# Single substitutions in a nanobody against a DUF1488 protein

The surface covered by the nanobody comprised a loop bearing a tryptophan and adjoining helices with both nonpolar and charged side chains. It belonged to a DUF1488 domain-containing protein from the Rhizobium/Agrobacterium group. All structures and effects on binding were computed, and none was tested experimentally.

Target sequence: MALSFPNSSRSYDETHSRIRFLGYDGMFEVRFYVPAEVLTAGLSHWTASESDYLASFDALRSKILDAAKSAYKSRPNRSITLALEHFK

Starting nanobody: QVQLVESGGGLVQAGASLRLSCAASGSIDTGLLYAMGWYRQAPGKQRELVAAISSGSGSTNYADSVKGRFTISRDRAKNMVYLQMNSLKPEDTAVYYCNFRQFILDRSTQSWGQGTQVTVSS

The predicted pose of the binder on its target:
């Protein structure tokens, strides 16, 4: 069963310091999050702006979507937060 | 590969100011998040972050021990990063290294300058 990402939109959640994007398993919507810390290699003392995080996401989109597919295949859920281990 | 060249170190009295400069050259992937900045290492101590400025918006990060005294800035057109060090103290004595760090999800890569000595005498 394969996720699809028919929409390339994403948004930044400043309150939780993470990027949100959506995937679809058929008609089922799956919410994905990438914590800002993941975009800085787990180095939490490194911070950047929302626009920097979104640009980084866009530049790394294919790797992020591959990790999202793998995470969903391993443990299906309607809401998945990607962590460093998903990018090994 | 990014090459970094520092300048501006020296010997000064406590309370004085110095300005460090770092010129970056080489291939930078501007689509990826990166930061430039300064680390320092005193004899017998581990290298520590002093200040960094991120790509794009220029968000800054400072070590607590230098906040209010040191200011990092950049000139994007010249690929230069500067560290203005005011109110220097003897404990600021260290070799200061320019650093370029690029973030690739779960990992990062770094490039370092040769280092410039800053010595603050009492």
């Amino acid at each position: 069963m394969a996720l699809s990402f028919p929409n390339s939109s994403r948004s930044y959640d400043e309150t939780h310091s993470r990027i949100r994007f959506l995937g679809y398993d058929g008609m089922f919507e799956v919410r994905f999050y990438v914590p800002a810390e993941v975009l800085t290699a787990g180095l939490s003392h490194w911070t950047a702006s929302e626009s920097d995080y979104l640009a980084s996401f866009d530049a790394l989109r294919s790797k992020i979507l591959d990790a999202a597919k793998s995470a969903y295949k391993s443990r299906p859920n309607r809401s998945i937060t990607l962590a460093l281990e998903h990018f090994k | 590969q990014v090459q970094l060249v520092e300048s501006g170190g020296g010997l000064v009295q406590a309370g004085a100011s110095l300005r460090l400069s770092c010129a970056a050259s080489g291939s930078i992937d501007t689509g990826l998040l990166y930061a430039m900045g300064w680390y320092r290492q005193a004899p017998g101590k581990q290298r520590e972050l002093v200040a960094a400025i991120s790509s794009g918006s220029g968000s800054t990060n400072y070590a607590d021990s230098v906040k209010g005294r040191f200011t990092i800035s950049r000139d994007r057109a010249k690929n230069m990063v500067y560290l203005q060090m005011n109110s220097l103290k003897p404990e600021d004595t260290a070799v200061y290294y320019c650093n370029f760090r690029q973030f690739i999800l779960d990992r990062s890569t770094q490039s370092w300058g040769q280092g410039t000595q800053v010595t603050v005498s009492s």

Residues were numbered sequentially along each chain, without an antibody numbering scheme. Initially, the binder's CDR1 lay against target Trp46, Ala48 and Leu60, while CDR2 met Trp46, Ser49 and Asp52. CDR3 reached from target Thr40 and Trp46 to Leu60 and Phe87. Each trial made one substitution in the template, the best design at that point, and was judged against it.

(1) L33G, in CDR1, was predicted to diminish binding sharply. Binder Leu33 had rested against target Ala48, and with glycine no reliable complex was obtained. Lost nonpolar surface or a looser backbone may have been responsible.

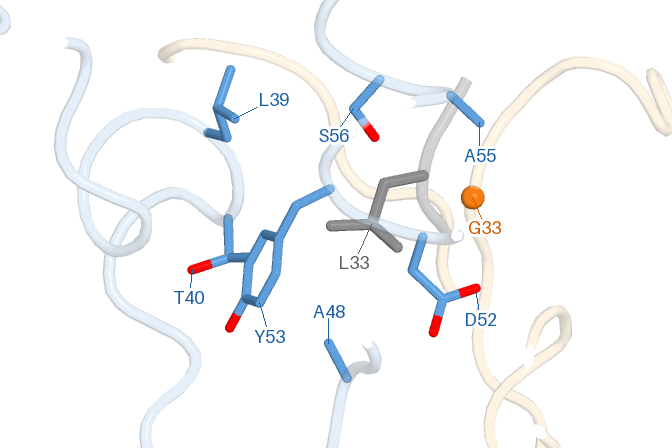
L33G near target Ala48, Asp52 and Ser56, with the old side chain in gray, the new residue in orange and target residues in blue. These views use one predicted model apiece and draw its polar contacts as dashes; the text follows the consensus of the predictions, so the two can differ.

(2) L33Q was strongly disfavored by the calculation. Glutamine offered similar bulk to the leucine that met target Ala48, yet the binding geometry was again uncertain. Size alone therefore seemed insufficient when the side chain was polar.

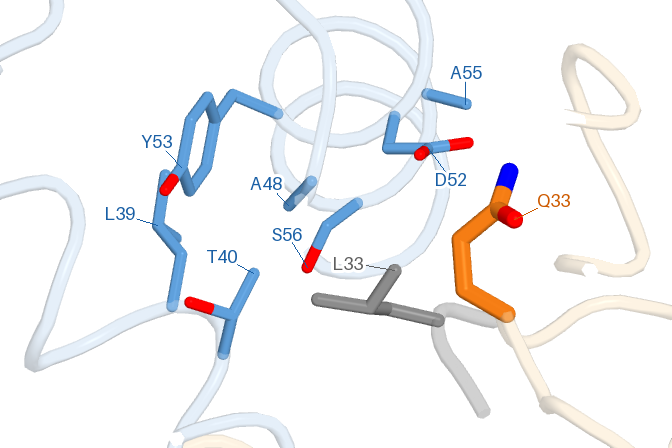
L33Q with target Ala48, Asp52 and Ser56.

(3) The calculation strongly disfavored G31A, also in CDR1. Binder Gly31 had only grazed target Ala55, Ser56 and Ala59, and the alanine variant could not be placed reliably. The loop may have needed a backbone conformation most accessible to glycine.

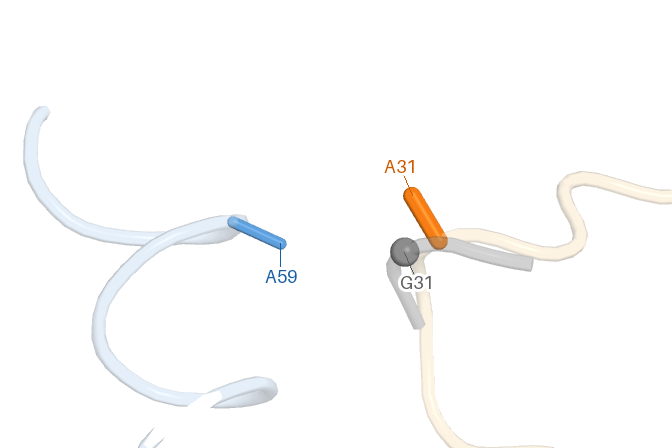
G31A beside target Ala59.

(4) G56F, in CDR2, was predicted to boost binding greatly. Whereas glycine had scarcely reached target Asp52, phenylalanine lay against Asp52 and Ala55 and made a backbone hydrogen bond to Asp52. Binder Leu33 shifted from target Ala48 to Ser56, and binder Asn61 met target Thr47. The ring probably helped by covering exposed helix surface. This variant became the template.

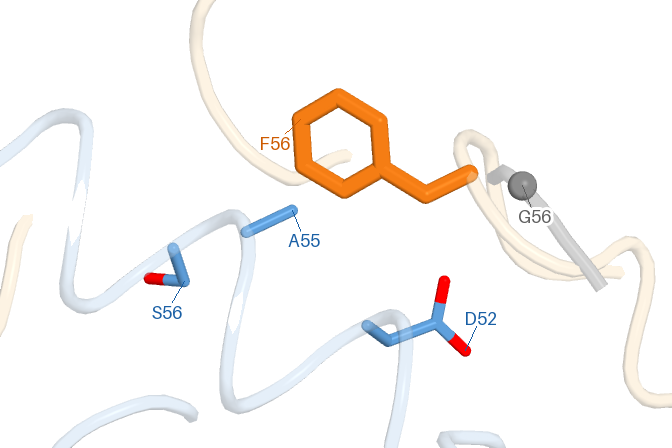
G56F with target Asp52, Ala55 and Ser56.

(5) D106Q, in CDR3, was disfavored by the calculation. Aspartate had contacted target Leu84 and Phe87, but glutamine kept only Leu84, and binder Leu105 lost target Ile64. The longer, neutral side chain may have unsettled this end of the loop.

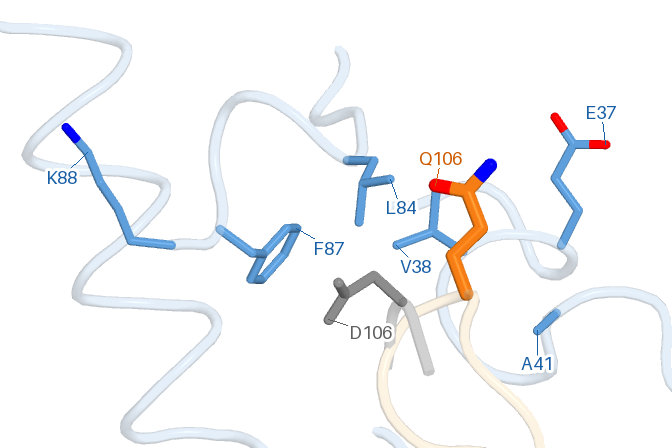
D106Q with target Leu84, Phe87 and Lys88.

(6) The calculation favored A52W, in CDR2. Alanine had touched only target Trp46, whereas tryptophan also reached Thr47 and Ala48. Broader coverage of the target loop plausibly outweighed the lost contact between binder Asn61 and target Thr47. The substitution was carried forward with G56F.

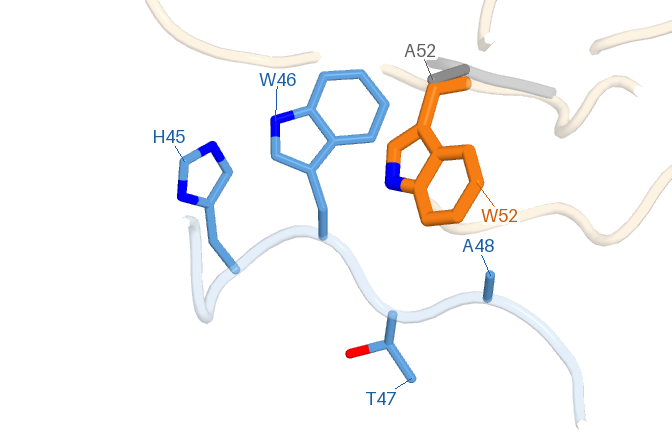
A52W beside target His45, Trp46, Thr47 and Ala48.

(7) S54N, in CDR2, was predicted to diminish binding markedly. Asparagine preserved serine's hydrogen bond to target Asp52 and added contact with Trp46. However, hydrogen bonds from binder Phe56 to target Asp52 and from binder Ser57 to target Ser49 disappeared, suggesting that the larger amide disturbed its neighbors.

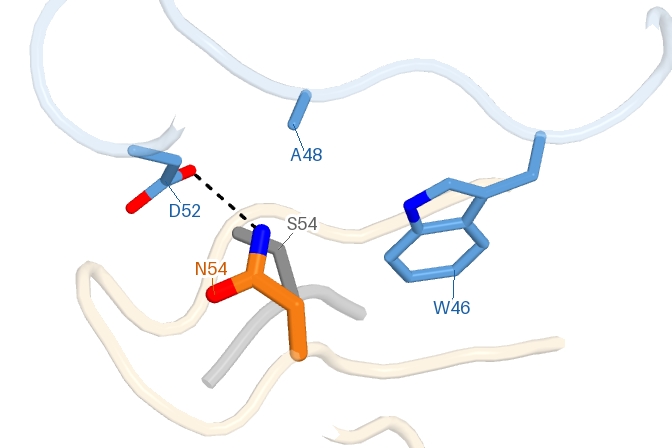
S54N with target Trp46, Ala48 and Asp52.

(8) L33I was heavily disfavored by the calculation. In this template, binder Leu33 lay against target Asp52 and Ser56, while its isomer gave no dependable model of the complex. Because both are nonpolar, the position of the side-chain branch appeared to matter.

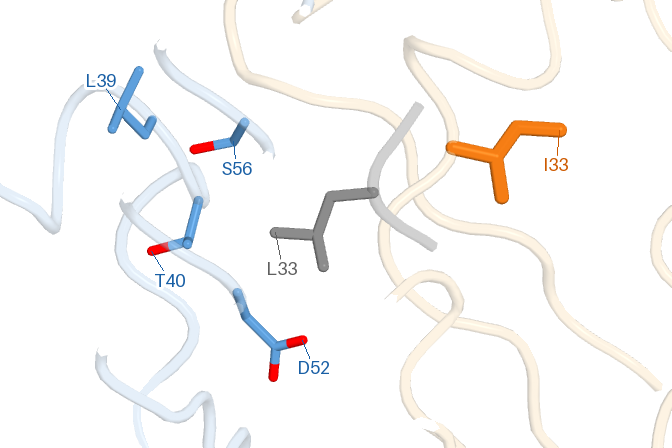
L33I with target Leu39, Thr40, Asp52 and Ser56.

(9) F103S, in CDR3, was predicted to diminish binding. Phenylalanine had contacted target Thr40 and Trp46; serine gave up Trp46 but hydrogen-bonded to the backbone of Thr40 and Ala41. Binder Phe56 and Leu105 both lost backbone hydrogen bonds to the target. The new polar contacts apparently did not repay these losses.

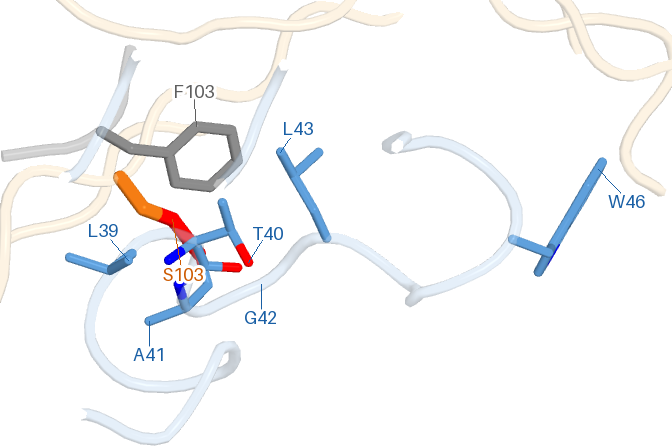
F103S with target Thr40, Ala41, Leu43 and Trp46.

(10) I104E, in CDR3, was predicted to boost binding. Both side chains merely brushed target Leu60 and Lys63. Binder Asn61 gained contact with target Trp46 and binder Phe103 with target Ala41, while binder Leu105 lost target Ile64 and its backbone hydrogen bond to Ala41. These mixed changes gave no clear explanation, although glutamate may have been attracted to the positive charge of target Lys63. The substitution joined the template.

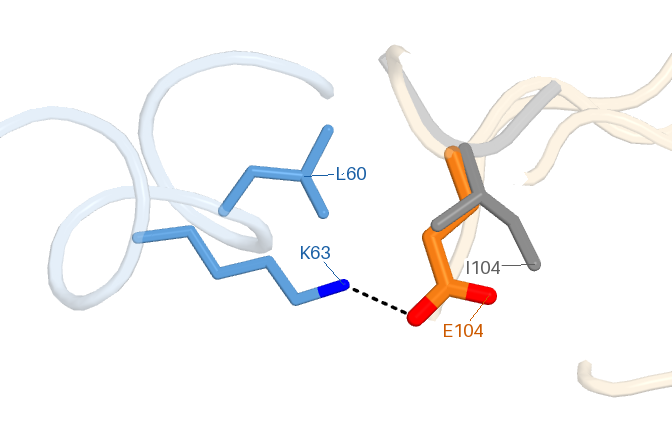
I104E near target Leu60 and Lys63.

(11) The calculation strongly disfavored G31I. Glycine had lightly touched target Ala59, whereas isoleucine found no stable partner, and binder Leu33 and Ser54 both lost target Trp46. As with alanine, an effect on loop shape seemed likely.

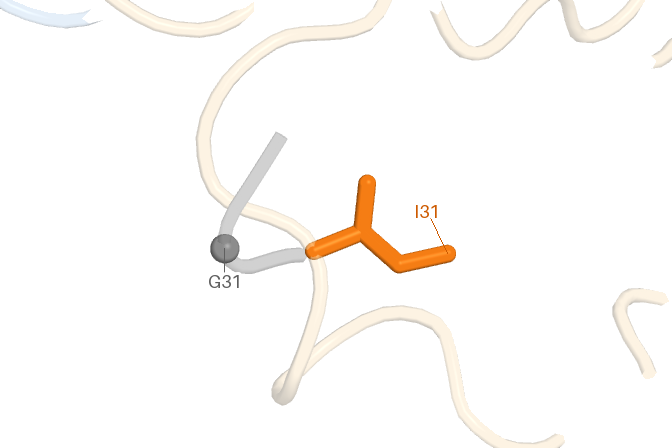
G31I, with no target residue near enough to be drawn.

(12) R101F, in CDR3, left predicted binding essentially unchanged. Phenylalanine kept arginine's contact with target Leu43 and added Ala41, while binder Asn61 lost target Trp46. The positive charge thus appeared dispensable, but the template retained Arg101.

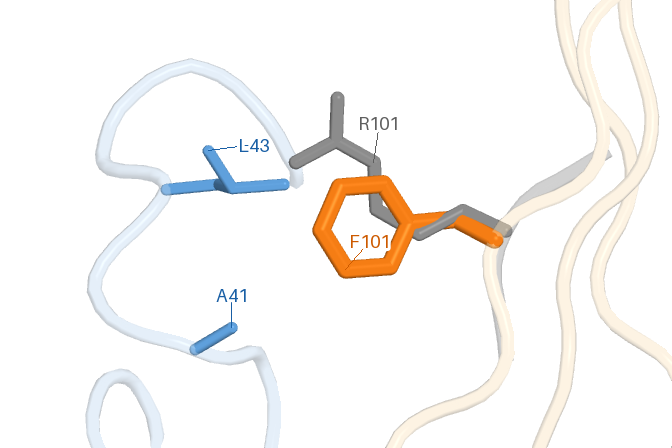
R101F beside target Ala41 and Leu43.

(13) S57H, in CDR2, was predicted to diminish binding substantially. Histidine lay against target Ser51 and Asp52 and kept the backbone hydrogen bond to Asp52, but serine's side-chain bonds to target Ser49 and Asp52 were lost. Although other contacts also shifted, a small hydroxyl probably fitted this polar site better than a ring.

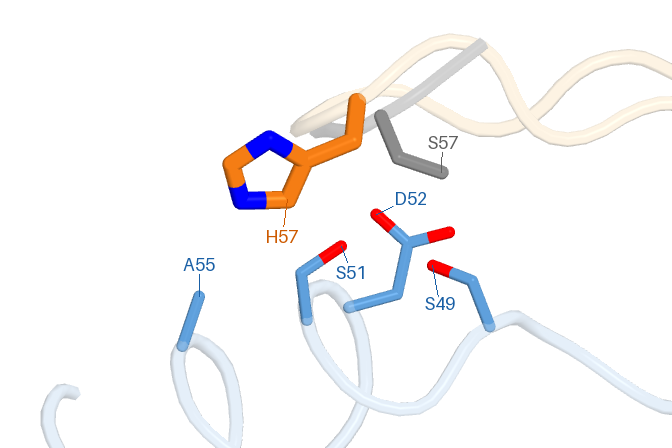
S57H with target Ser49, Ser51, Asp52 and Ala55.

(14) L33F was disfavored by the calculation. Phenylalanine kept leucine's contacts with target Asp52 and Ser56 but exchanged Trp46 for Ala48. Binder Ser54 and Asn61 also lost target Trp46, although binder Arg101 gained it. The ring may have been too bulky to preserve the surrounding fit.

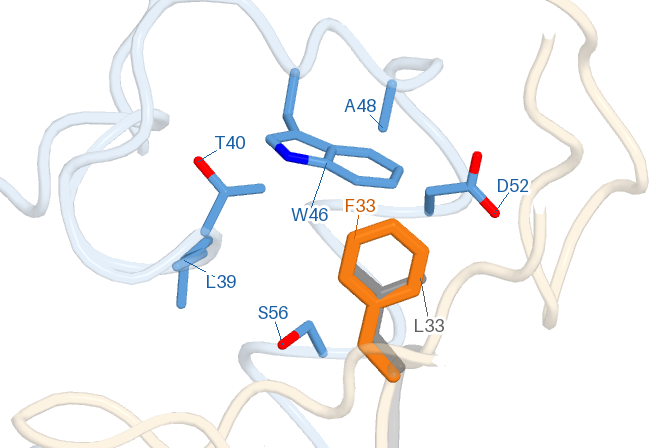
L33F with target Trp46, Ala48, Asp52 and Ser56.

(15) F103I was predicted to diminish binding greatly. Isoleucine reached the same target residues as phenylalanine: Thr40, Ala41, Leu43 and Trp46. Binder Asn61 lost target Trp46, but a potentially repulsive approach of binder Arg107 to target Lys63 also disappeared. The contacts did not explain so large an effect.

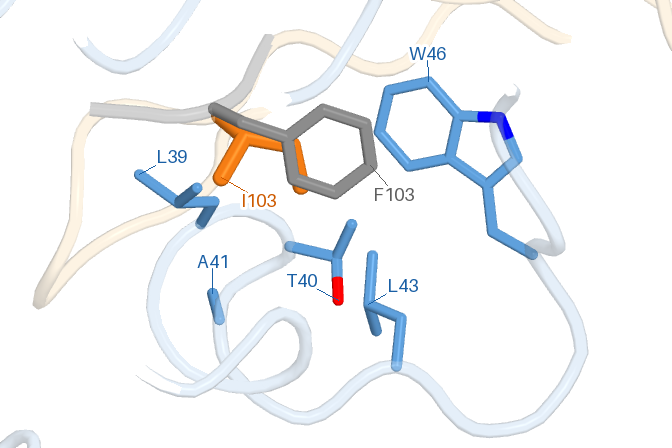
F103I with target Thr40, Ala41, Leu43 and Trp46.

(16) The calculation disfavored F56G, a return to the starting residue. Glycine stayed in only marginal contact with target Asp52, losing the backbone hydrogen bond and the contact with Ala55. Binder Ser59 gained target Ala48, evidently too little to replace the ring, and the template kept Phe56.

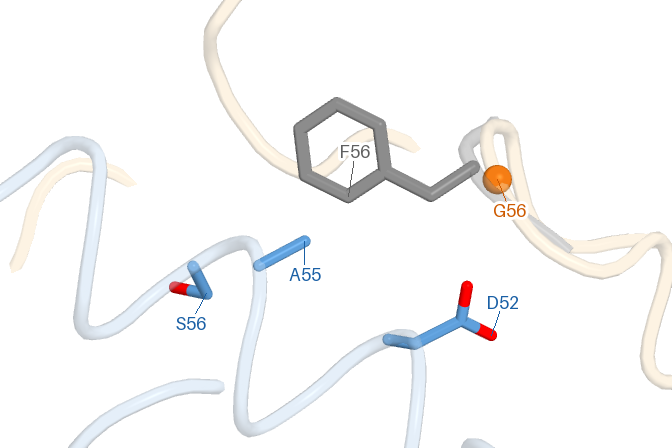
F56G with target Asp52, Ala55 and Ser56.

The best design combined G56F, A52W and I104E, and the calculation strongly favored it over the starting nanobody. Its interface was modeled with confidence.

Final nanobody: QVQLVESGGGLVQAGASLRLSCAASGSIDTGLLYAMGWYRQAPGKQRELVAWISSFSGSTNYADSVKGRFTISRDRAKNMVYLQMNSLKPEDTAVYYCNFRQFELDRSTQSWGQGTQVTVSS

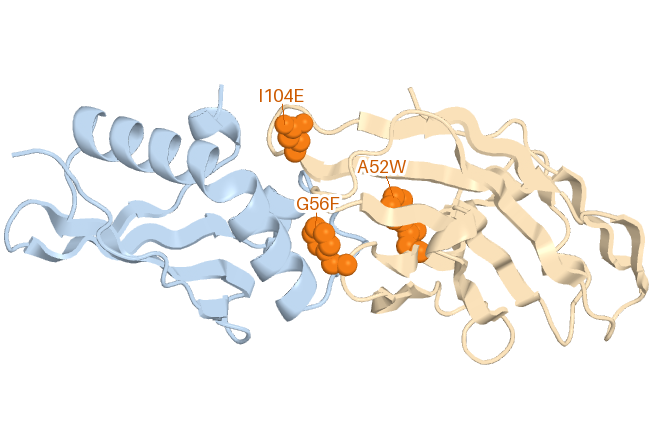
The final complex, with the target in pale blue, the binder in pale orange and the side chains changed by A52W, G56F and I104E as orange spheres.

Overall, the predictions favored a binder that surrounded target Trp46 with largely nonpolar side chains and supplied hydrogen bonds to target Asp52. Aromatic residues suited binder positions 52 and 103, against target Leu43 and Trp46, and position 56, against the helix at target Asp52 and Ala55. Small hydroxyl side chains at binder positions 54 and 57 served the polar site around target Ser49 and Asp52. In CDR1, Gly31 and Leu33 were preferred to every replacement tried.

In CDR3, acidic residues were favored at positions 104 and 106, while position 101 accepted arginine or phenylalanine. Binder Leu32 and Leu105 covered target Leu60 but were never varied. The predictions argued against adding a side chain at binder position 31, reshaping Leu33, enlarging Ser54 or Ser57, or removing the rings of Phe56 and Phe103, even where the replacement offered new contacts.